The target is peptidylprolyl isomerase, and the binder is a nanobody numbered straight along its chain. Structures and changes in binding alike are the output of a computational model; nothing here was measured.

Target sequence: MFRTSITRIARFNQLTPSISTIRPFSQTVARMTIPSLPGLQVEVTQEGSGVETKRGDTIDVHYTGTLTDGKKFDSSRDRNSPLTFTVGSGQVIKGWDEGLLGMKVGEKRILTIAPALGYGARGVGGVIPPNATLIFDTELVAIK
Starting binder sequence: EVQLVESGGGLVQAGGSLRLSCVASGIIFNARITAWYRQPPGNERDWVATIAGGDTEYADSVKGRFTVSRDNAKNTLYLQMNSLEPEDTATYYCWDAITEIWGQGTLVTVSS

Co-folded model of the target and the binder:
Amino acid sequence: MFRTSITRIARFNQLTPSISTIRPFSQTVARMTIPSLPGLQVEVTQEGSGVETKRGDTIDVHYTGTLTDGKKFDSSRDRNSPLTFTVGSGQVIKGWDEGLLGMKVGEKRILTIAPALGYGARGVGGVIPPNATLIFDTELVAIK
Amino acid sequence: EVQLVESGGGLVQAGGSLRLSCVASGIIFNARITAWYRQPPGNERDWVATIAGGDTEYADSVKGRFTVSRDNAKNTLYLQMNSLEPEDTATYYCWDAITEIWGQGTLVTVSS
């Protein structure tokens, strides 16, 4: 008496051979595994490609910063010149030093940054009010 | 280690001019919003001027007389003060809001 062999299961498993699968490139917003940091929300709005940013990388970033009422307070795009800095090193607000890690060239993120990770309770006179939540629309232009 | 060092203060007659400098190490001024504050004797620190990217903002009391600027190659923040008045007498500070560090300040005294 012969048994129906595993070969039938193997043949089912071969139902997708050699399909040159054009899986849709996922343009959906990917949920990044970003360290849970109170006061930092990160939304990936466009995926990038290549290597990810790491602490100590020098990167070029385009950004537009707004307050929660929509008022713009700064933008590298208005100057047509990305900001160059070393991420994770304290050169920028803490929300950026954390929120721009693991980012690929061409990736876009919206960062929502509570005051403790931004300009704090004092703010910066004339521009950033006390206890301001900051919203940044960011794009990684290059890793140098 | 973050350090902010102000300089350029001194005694000046009313109507005169001074240029203050703040040299930073451990931070990059171009990467953040930075500002000048001043503290008149016996009073609280008052905001003077802010530079954010390419935009500047000024307290009403100094608008038209003071100009904030930045030299990115020297990592230096400047405050050009023209048409000085006795009411401008104060210790002037640059301030880094991110690290919450103040410089040691530079005293400006404007005599009548």
């Amino acid at each position: 008496m012969f048994r129906t062999s595993i070969t039938r299961i193997a043949r089912f498993n071969q139902l997708t051979p050699s399909i040159s699968t054009i899986r849709p490139f996922s343009q959906t917003v990917a949920r990044m595994t970003i360290p849970s940091l109170p006061g930092l929300q990160v939304e990936v709005t466009q995926e990038g490609s290549g290597v990810e940013t790491k602490r100590g990388d020098t990167i070029d970033v385009h950004y537009t910063g707004t307050l929660t009422d929509g008022k713009k307070f700064d933008s590298s795009r208005d100057r047509n010149s990305p900001l160059t800095f070393t991420v994770g090193s304290g050169q920028v607000i803490k929300g950026w030093d954390e929120g721009l890690l693991g980012m690929k060239v061409g990736e876009k993120r919206i960062l929502t940054i509570a005051p403790a990770l931004g300009y704090g309770a004092r703010g910066v006179g004339g521009v950033i009010p006390p206890n301001a939540t900051l919203i940044f629309d960011t794009e990684l232009v290059a890793i140098k | 280690e973050v350090q902010l060092v102000e300089s350029g203060g001194g005694l000046v007659q009313a109507g005169g001019s001074l240029r203050l400098s703040c040299v930073a190490s451990g931070i990059i001024f171009n990467a953040r919003i930075t500002a000048w504050y001043r503290q008149p004797p016996g009073n609280e620190r008052d905001w003077v001027a802010t530079i954010a990217g390419g935009d500047t903002e000024y307290a009403d009391s100094v608008k038209g007389r003071f100009t904030v600027s930045r030299d990115n190659a020297k990592n230096t923040l400047y405050l050009q003060m023209n048409s000085l008045e006795p009411e401008d007498t104060a210790t002037y500070y640059c301030w880094d809001a991110i690290t919450e560090i103040w410089g040691q300040g530079t005293l400006v005294t404007v005599s009548s």

## Round 1: T99H

Position 99 is in the binder's CDR3. T99 had no lasting contact with the target, so the replacement put a larger, aromatic side chain where little was happening.

Against the starting design, T99H was predicted to leave the nanobody a better binder, and it became the working design. H99 only grazed the target's G90. That is thin evidence for a cause, though the bigger ring may simply reach further than threonine did.

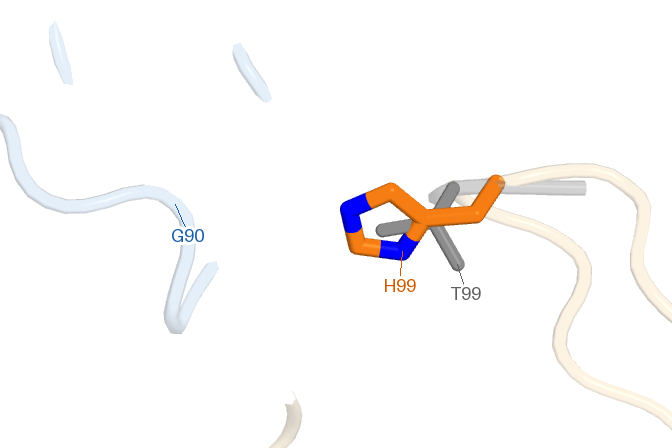
The T99H replacement near the target's G90, with the old side chain in gray, the new one in orange and the target in blue. Here and below, any dashes link polar atoms that lie close in one sampled model; some don't hold up in repeat predictions, and the text doesn't count them.

## Round 2: A31L, I33F and G53D

Two replacements fell in CDR1 and one in CDR2. A31 touched the target's Q91. I33 lay against F73, Y119, V124 and I128, and its backbone hydrogen-bonded to Y119. G53 came only lightly near D74 and R79.

The triple variant was annotated as affinity-enhancing, again a prediction, and was carried forward. L31 now reached L83, F85 and Q91 on the target, F33 sat against D74, Y119, V124 and V127, and D53 formed a salt bridge with R79. Larger nonpolar side chains and a charge opposite R79 plausibly helped, but the three cannot be separated.

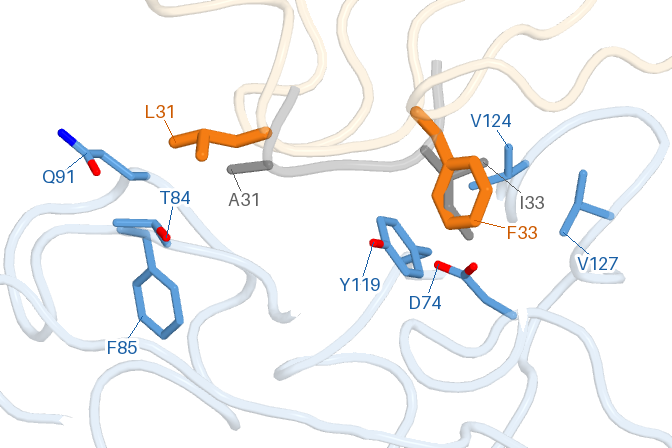
The I33F and A31L replacements, with the target's D74, T84, F85, Q91, Y119, V124 and V127.

## Round 3: F33L

This round changed only F33, which was lying against the target's D74, Y119, V124 and V127. Leucine is also nonpolar, but smaller and without a ring.

The predicted effect of F33L on binding, judged against the working design, was a large reduction, so F33 stayed. The model could not settle on a placement for L33, so there are no contacts to compare. Losing the aromatic ring is the likeliest explanation.

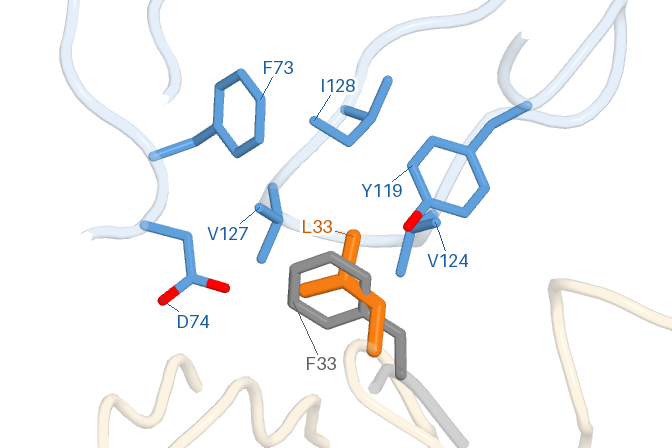
The F33L replacement, with the target's F73, D74, Y119, V124, V127 and I128.

## Round 4: L31F, F33P and I98L

L31 rested on the target's L83, F85 and Q91, and F33 on D74, Y119, V124 and V127. I98, in CDR3, covered V92 and I93.

This variant was scored against the working design, and its predicted binding was judged far worse; it was dropped. F31 touched L83, Q91 and V92, while L98 kept both of isoleucine's contacts. P33 held on to only Y119 and V124. Proline's small, ringed but non-aromatic side chain probably filled the place of F33 poorly, although the other two replacements may have contributed.

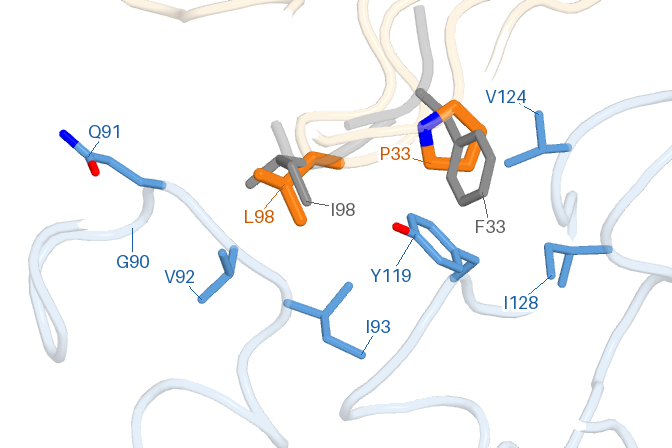
The F33P and I98L replacements, with the target's G90, Q91, V92, I93, Y119, V124 and I128.

## Round 5: I28F, R32N and D55R

In CDR1, I28 skimmed the target's Q91 and R32 skimmed Y119. In CDR2, D55 sat close to the target's D74, a residue of the same negative charge.

Against the working design, the three together were predicted to leave the nanobody a better binder, and they were kept. F28 settled on Q91, and N32 made no lasting contact. R55 hydrogen-bonded to the backbone of F73 and lay against V127, while D53 lost its salt bridge with R79. Swapping a negative charge for a positive one near D74 is a sensible reason for the gain, but not an isolated one.

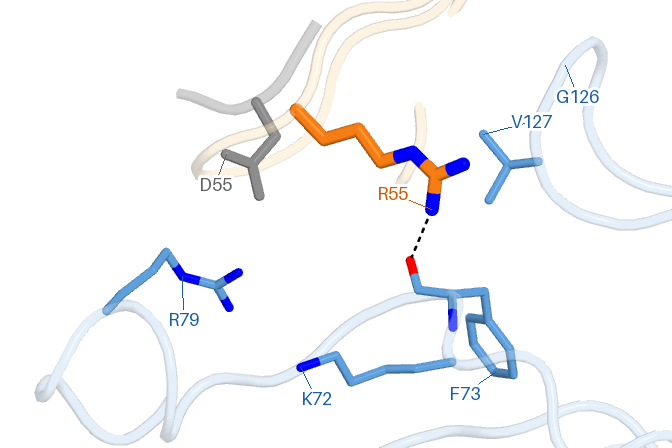
The D55R replacement, with the target's K72, F73, R79, G126 and V127.

## Round 6: D53S, R55P and I98P

D53 lay against the target's R79 and hydrogen-bonded to it through its own backbone. R55 held the backbone of F73 and touched V127, and I98 covered V92 and I93.

The triple variant was annotated as affinity-lowering in the predictions, and the working design stood. S53 still rested on R79, but P55 had no lasting contact. P98 touched I93 and Y119, leaving V92, while the binder's T50 picked up V127. Proline offers less nonpolar surface than isoleucine, which may have cost something at position 98; the round does not show how much each replacement mattered.

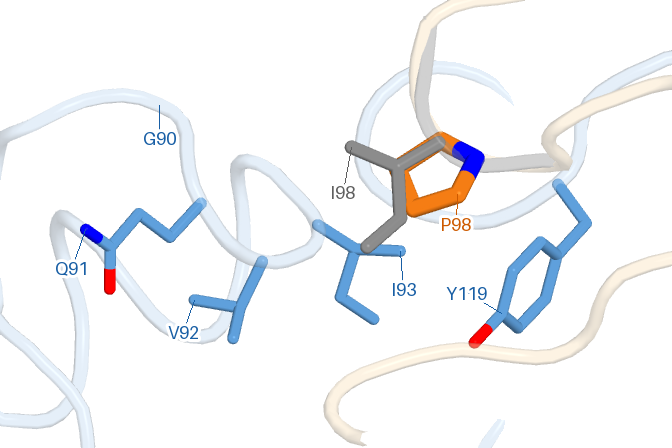
The I98P replacement, with the target's G90, Q91, V92, I93 and Y119.

## Round 7: L31M and A97W

L31 sat on the target's L83, F85 and Q91. A97, a small residue in CDR3, lay against Y119.

The predicted effect of this pair on binding, judged against the working design, was a large reduction, and neither replacement was kept. M31 kept F85 and Q91 but not L83. W97 spread over Y119, G123 and V124, and D53 regained its salt bridge with R79, yet the binder's own W95 came away from V124. Tryptophan is far bulkier than alanine and may have crowded W95, though L31M could share the blame.

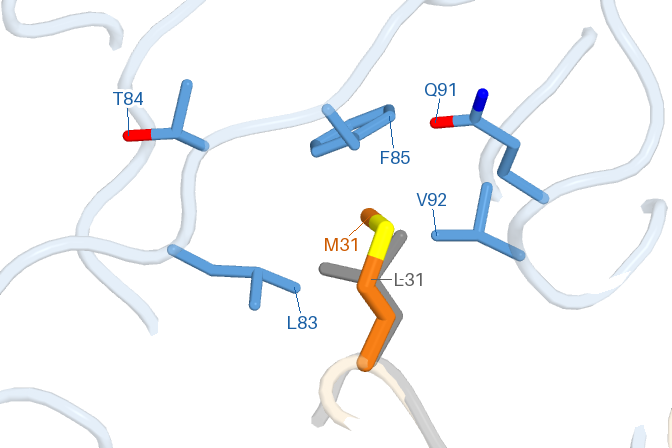
The L31M replacement, with the target's L83, T84, F85, Q91 and V92.

## Round 8: L31N, F33M and I98H

L31 was on the target's L83, F85 and Q91. F33 touched F73, D74, Y119, V124 and V127, and I98 touched V92 and I93.

This variant was scored against the working design, and its predicted binding was judged far worse; it was not kept. The whole binder shifted. N31 turned to R79, M33 kept only V124 and V127, and H98 hydrogen-bonded to Y63 and D74. New contacts also came from Y37, A97 and E100, while F28 lost Q91 and R55 lost V127. The polar histidine probably suited V92 and I93 less than isoleucine did, but the combined changes blur the cause.

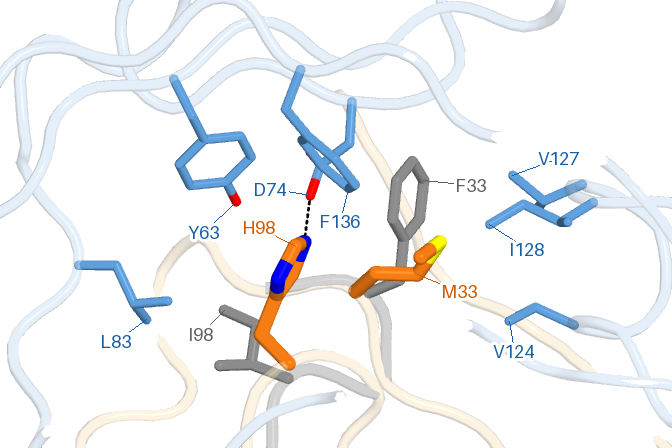
The I98H and F33M replacements, with the old binder laid onto the new pose and the target's Y63, D74, L83, V124, V127, I128 and F136.

## Round 9: D53L

D53 was changed alone. It rested on the target's R79, and its backbone hydrogen-bonded to the same residue.

Against the working design, D53L was predicted to leave the nanobody essentially unchanged as a binder, so D53 remained. L53 lay against R79 and L83, without the backbone hydrogen bond, and the binder's F33 lost D74. A nonpolar contact with L83 may have made up for what was lost.

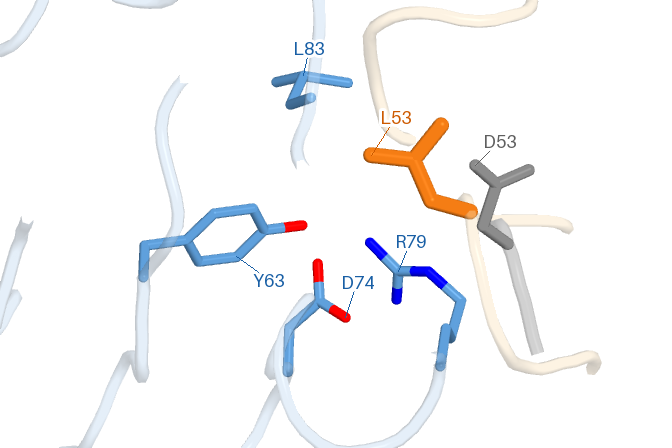
The D53L replacement, with the target's Y63, D74, R79 and L83.

## Round 10: I98M

I98 was changed alone, from its place over the target's V92 and I93. Methionine is nonpolar too, but longer and unbranched.

The I98M variant was annotated as affinity-lowering by prediction, and I98 was retained. M98 kept V92 and I93 and added Q91, so the contacts do not explain the loss.

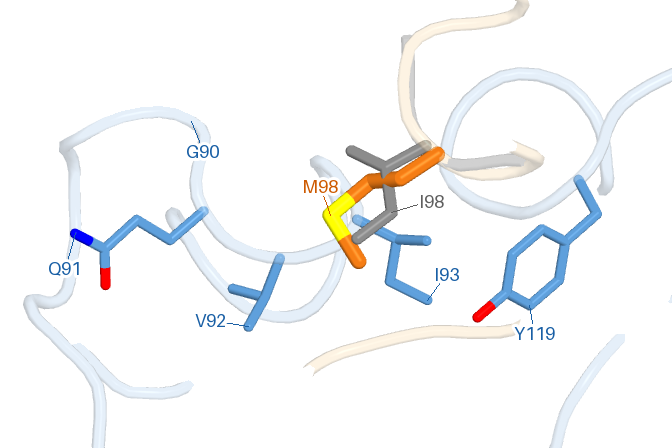
The I98M replacement, with the target's G90, Q91, V92, I93 and Y119.

## Round 11: D53Q

D53 was again the only residue changed, still resting on the target's R79 with a hydrogen bond from its backbone. Glutamine is polar but uncharged.

The predicted effect of D53Q on binding, judged against the working design, was neutral, and the replacement was not carried forward. Q53 stayed on R79 and hydrogen-bonded to it, while F28 let go of Q91. A polar partner for R79 seems to have been enough here, without a full charge.

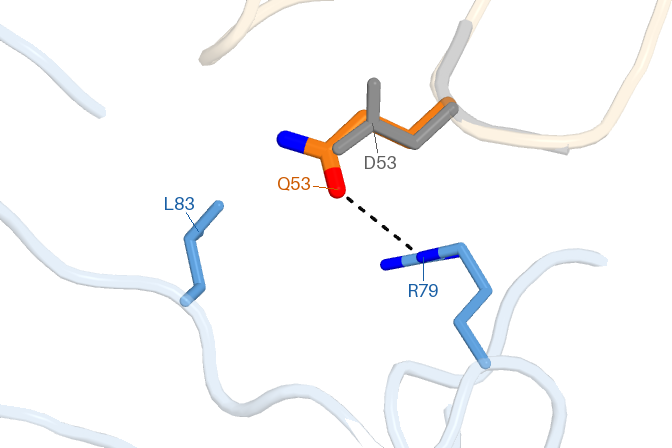
The D53Q replacement, with the target's R79 and L83.

## Round 12: L31N

This round took L31N by itself. L31 was lying on the target's L83, F85 and Q91, and asparagine is both smaller and polar.

L31N was scored against the working design, and its predicted binding was judged about equivalent; L31 stayed. N31 kept only L83. The thinner contact would suggest a loss that the prediction does not show, so leucine's extra reach may have been worth little in this pose.

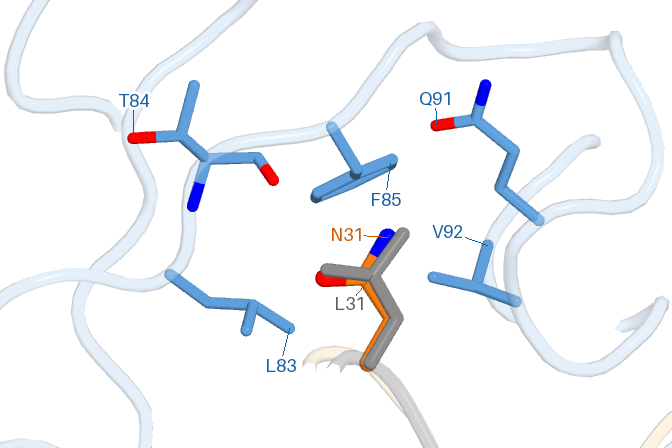
The L31N replacement, with the target's L83, T84, F85, Q91 and V92.

## Round 13: F28S, D53S and R55N

F28 rested on the target's Q91, and D53 on R79 with its backbone hydrogen bond. R55 held the backbone of F73 and touched V127. All three replacements are smaller and uncharged.

Against the working design, this trio was predicted to leave the nanobody about as good a binder as before, and it was not adopted. S28 had no lasting contact, S53 stayed on R79, and N55 just brushed F73. The binder's T50 moved onto V127, which may have offset part of what was given up.

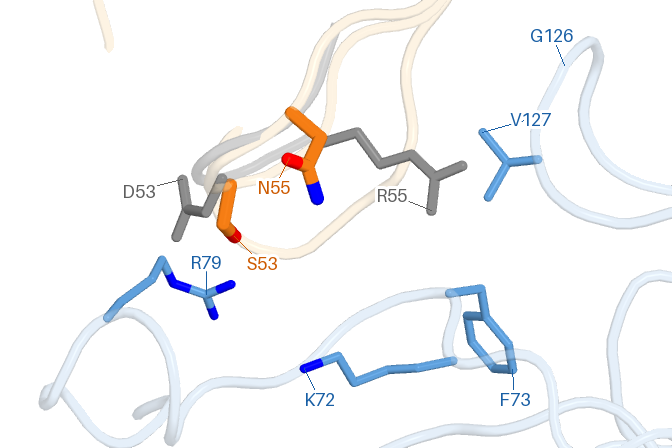
The R55N and D53S replacements, with the target's K72, F73, R79, G126 and V127.

## Round 14: A52V and E100P

A52, in CDR2, had no steady partner on the target. E100, in CDR3, only skirted Y119 and G120.

The pair was annotated as affinity-enhancing, as a prediction, and became the working design. The binder shifted: V52 lay against D74 and P100 against V92. F28 moved from Q91 to T58 and T84, N32 reached R79, and L31 left L83 and F85. Trading a charged side chain for a nonpolar one beside V92 is a likely part of the gain, but A52V came with it.

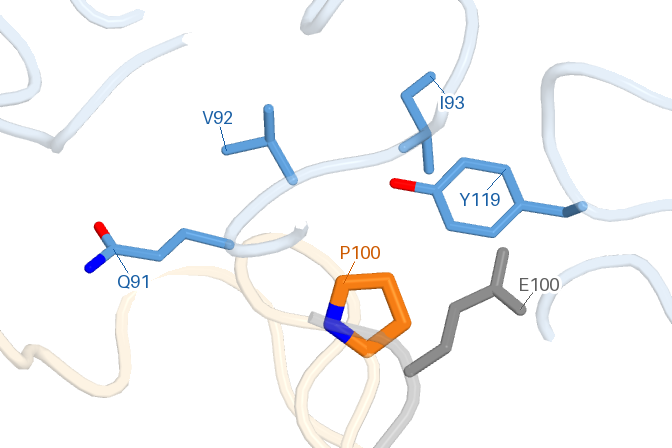
The E100P replacement, with the old binder laid onto the new pose and the target's Q91, V92, I93 and Y119.

## Round 15: F33Y and I98V

In the shifted pose, F33 sat against the target's D74, V124, V127 and I128, and I98 lay on L83. Tyrosine adds a hydroxyl to the ring; valine is a shorter isoleucine.

The predicted effect of this pair on binding, judged against the working design, was a reduction, so both original residues stayed. Y33 hydrogen-bonded to D74 and also touched Y119, V124, V127 and I128, while V98 moved to V92. The binder shifted again, returning F28 to Q91 and L31 to F85 and Q91, and giving up F28's hold on T58 and T84 and N32's on R79. Valine's smaller size may have hurt, but Y33's added contacts clearly did not rescue the pair.

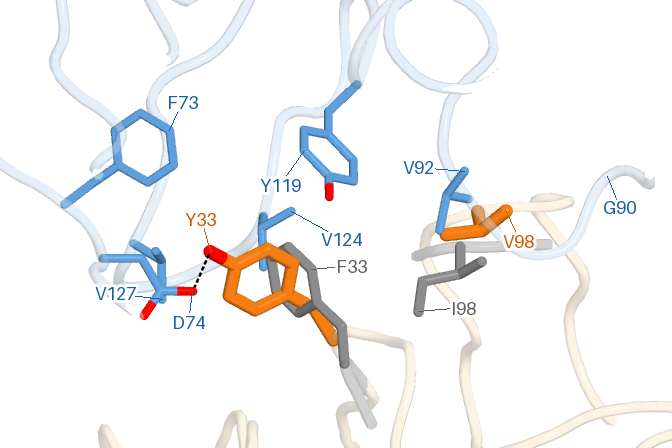
The F33Y and I98V replacements, with the old binder laid onto the new pose and the target's F73, D74, G90, V92, Y119, V124 and V127.

## Round 16: F33W, V52I and D53E

F33 touched the target's D74, V124, V127 and I128, and V52 touched D74. D53 had a salt bridge with R79, despite lying near the like-charged D74 and D78.

This variant was scored against the working design, and its predicted binding was judged far worse; it was rejected. W33 covered D74, Y119, V124 and V127, but I52 and E53 were left with only faint contact. F28 lost T58, T50 lost V127, and H99 lost its hydrogen bond to the backbone of Q91. Tryptophan's extra bulk may have disturbed these neighbors, though no single replacement can be blamed.

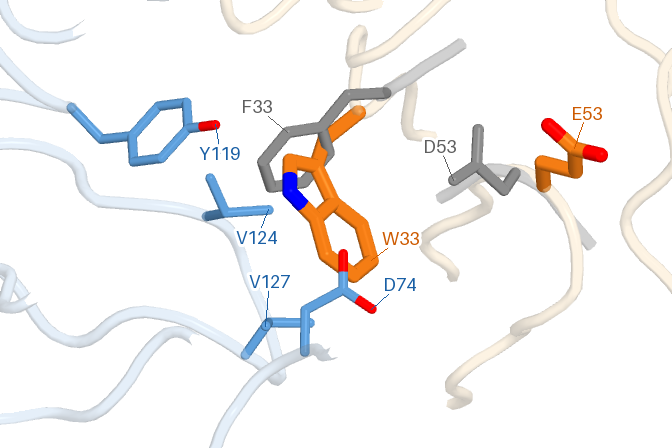
The F33W and D53E replacements, with the old binder laid onto the new pose and the target's D74, Y119, V124 and V127.

## Round 17: F33L, D53G and R55K

F33 was on the target's D74, V124, V127 and I128. D53 was paired with R79, and R55 hydrogen-bonded to the backbone of F73.

Against the working design, the three together were predicted to leave the nanobody a poorer binder, and they were discarded. L33 kept only V124 and V127, and neither G53 nor K55 found a steady contact, though N32 gained a hydrogen bond to R79. Loss of the aromatic ring at 33 fits what F33L did alone in round 3, and the missing D53 charge may have added to it.

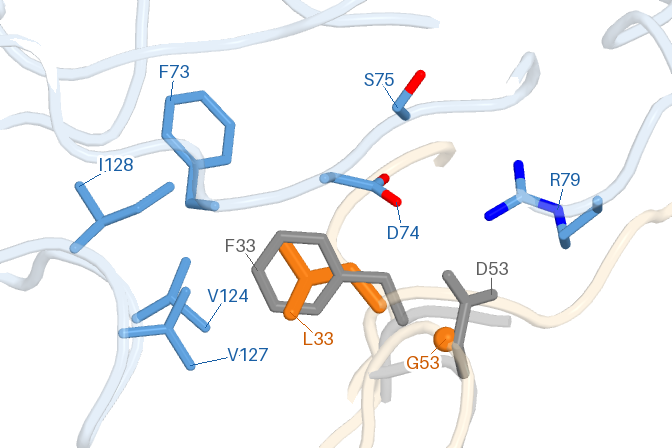
The F33L and D53G replacements, with the target's F73, D74, S75, R79, V124, V127 and I128.

## Round 18: F33Y and R55T

F33 still rested on the target's D74, V124, V127 and I128, and R55 still held the backbone of F73.

The pair was annotated as strongly affinity-lowering, by prediction, and the working design stood. Y33 kept V124, V127 and I128 but lost D74, and T55 made no lasting contact. F28 came off T58 and T84, and H99 lost the backbone of Q91. A polar hydroxyl may be unwelcome among those nonpolar side chains, but R55T is an equally open suspect.

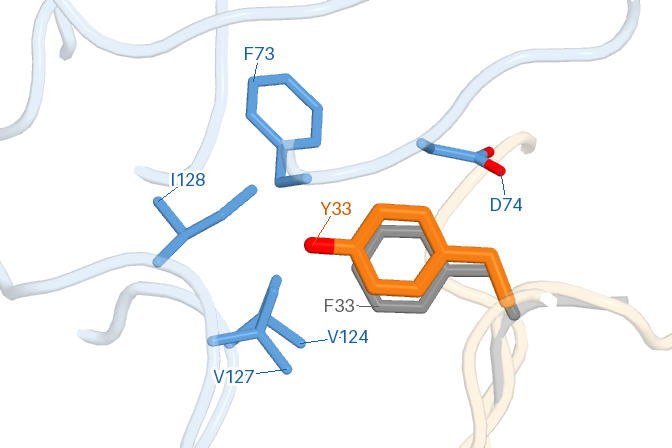
The F33Y replacement, with the target's F73, D74, V124, V127 and I128.

## The final design

The design adopted in round 14 was the best of the run, with binding predicted to be far better than the starting design's. It carries I28F, A31L, R32N, I33F, A52V, G53D, D55R, T99H and E100P.

Final binder sequence: EVQLVESGGGLVQAGGSLRLSCVASGIFFNLNFTAWYRQPPGNERDWVATIVDGRTEYADSVKGRFTVSRDNAKNTLYLQMNSLEPEDTATYYCWDAIHPIWGQGTLVTVSS

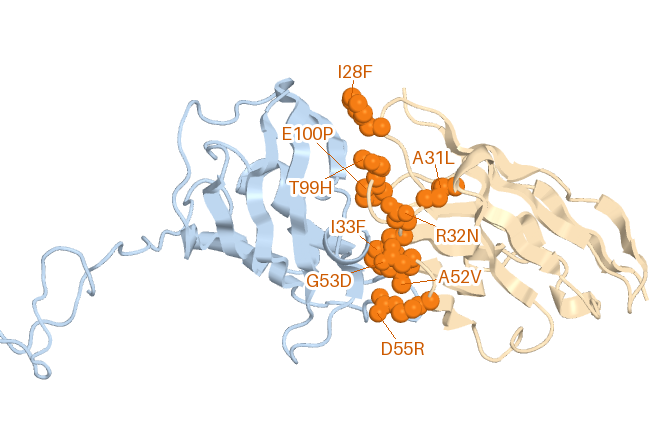
The whole final complex, with the target in pale blue, the binder in pale orange and the side chains that differ from the start as orange spheres.

## What this target wants from a binder

The predictions favor, above all, a phenylalanine at binder position 33, set against the target's D74, V124, V127 and I128. Every replacement tried there came with a loss. Only F33L was tested alone, so the cases against proline, methionine, tyrosine and tryptophan are weaker.

Position 98 favors isoleucine, near the target's V92 and I93 or, in the final pose, L83. All substitutes went with poorer predictions, but only methionine was isolated. Position 97 probably wants to stay small, although A97W was tried only alongside L31M.

Around the target's charged residues, the predictions favor avoiding a negative charge at position 55, near D74; arginine there also holds the backbone of F73. That arginine is not proven essential, since R55N was tolerated in company. D53 pairs with R79 in the final pose, but leucine and glutamine did about as well before the binder shifted, so it is a reasonable choice rather than a requirement.

At the edge of CDR3, histidine at 99 helped on its own, and proline at 100 suits V92, with its benefit shared with valine at 52. Position 31 is forgiving: leucine arrived with a gain, yet asparagine alone matched it in the earlier pose. The framework residues Y37 and W47, which hydrogen-bond to the backbone of the target's G125, were never varied, so their importance remains untested.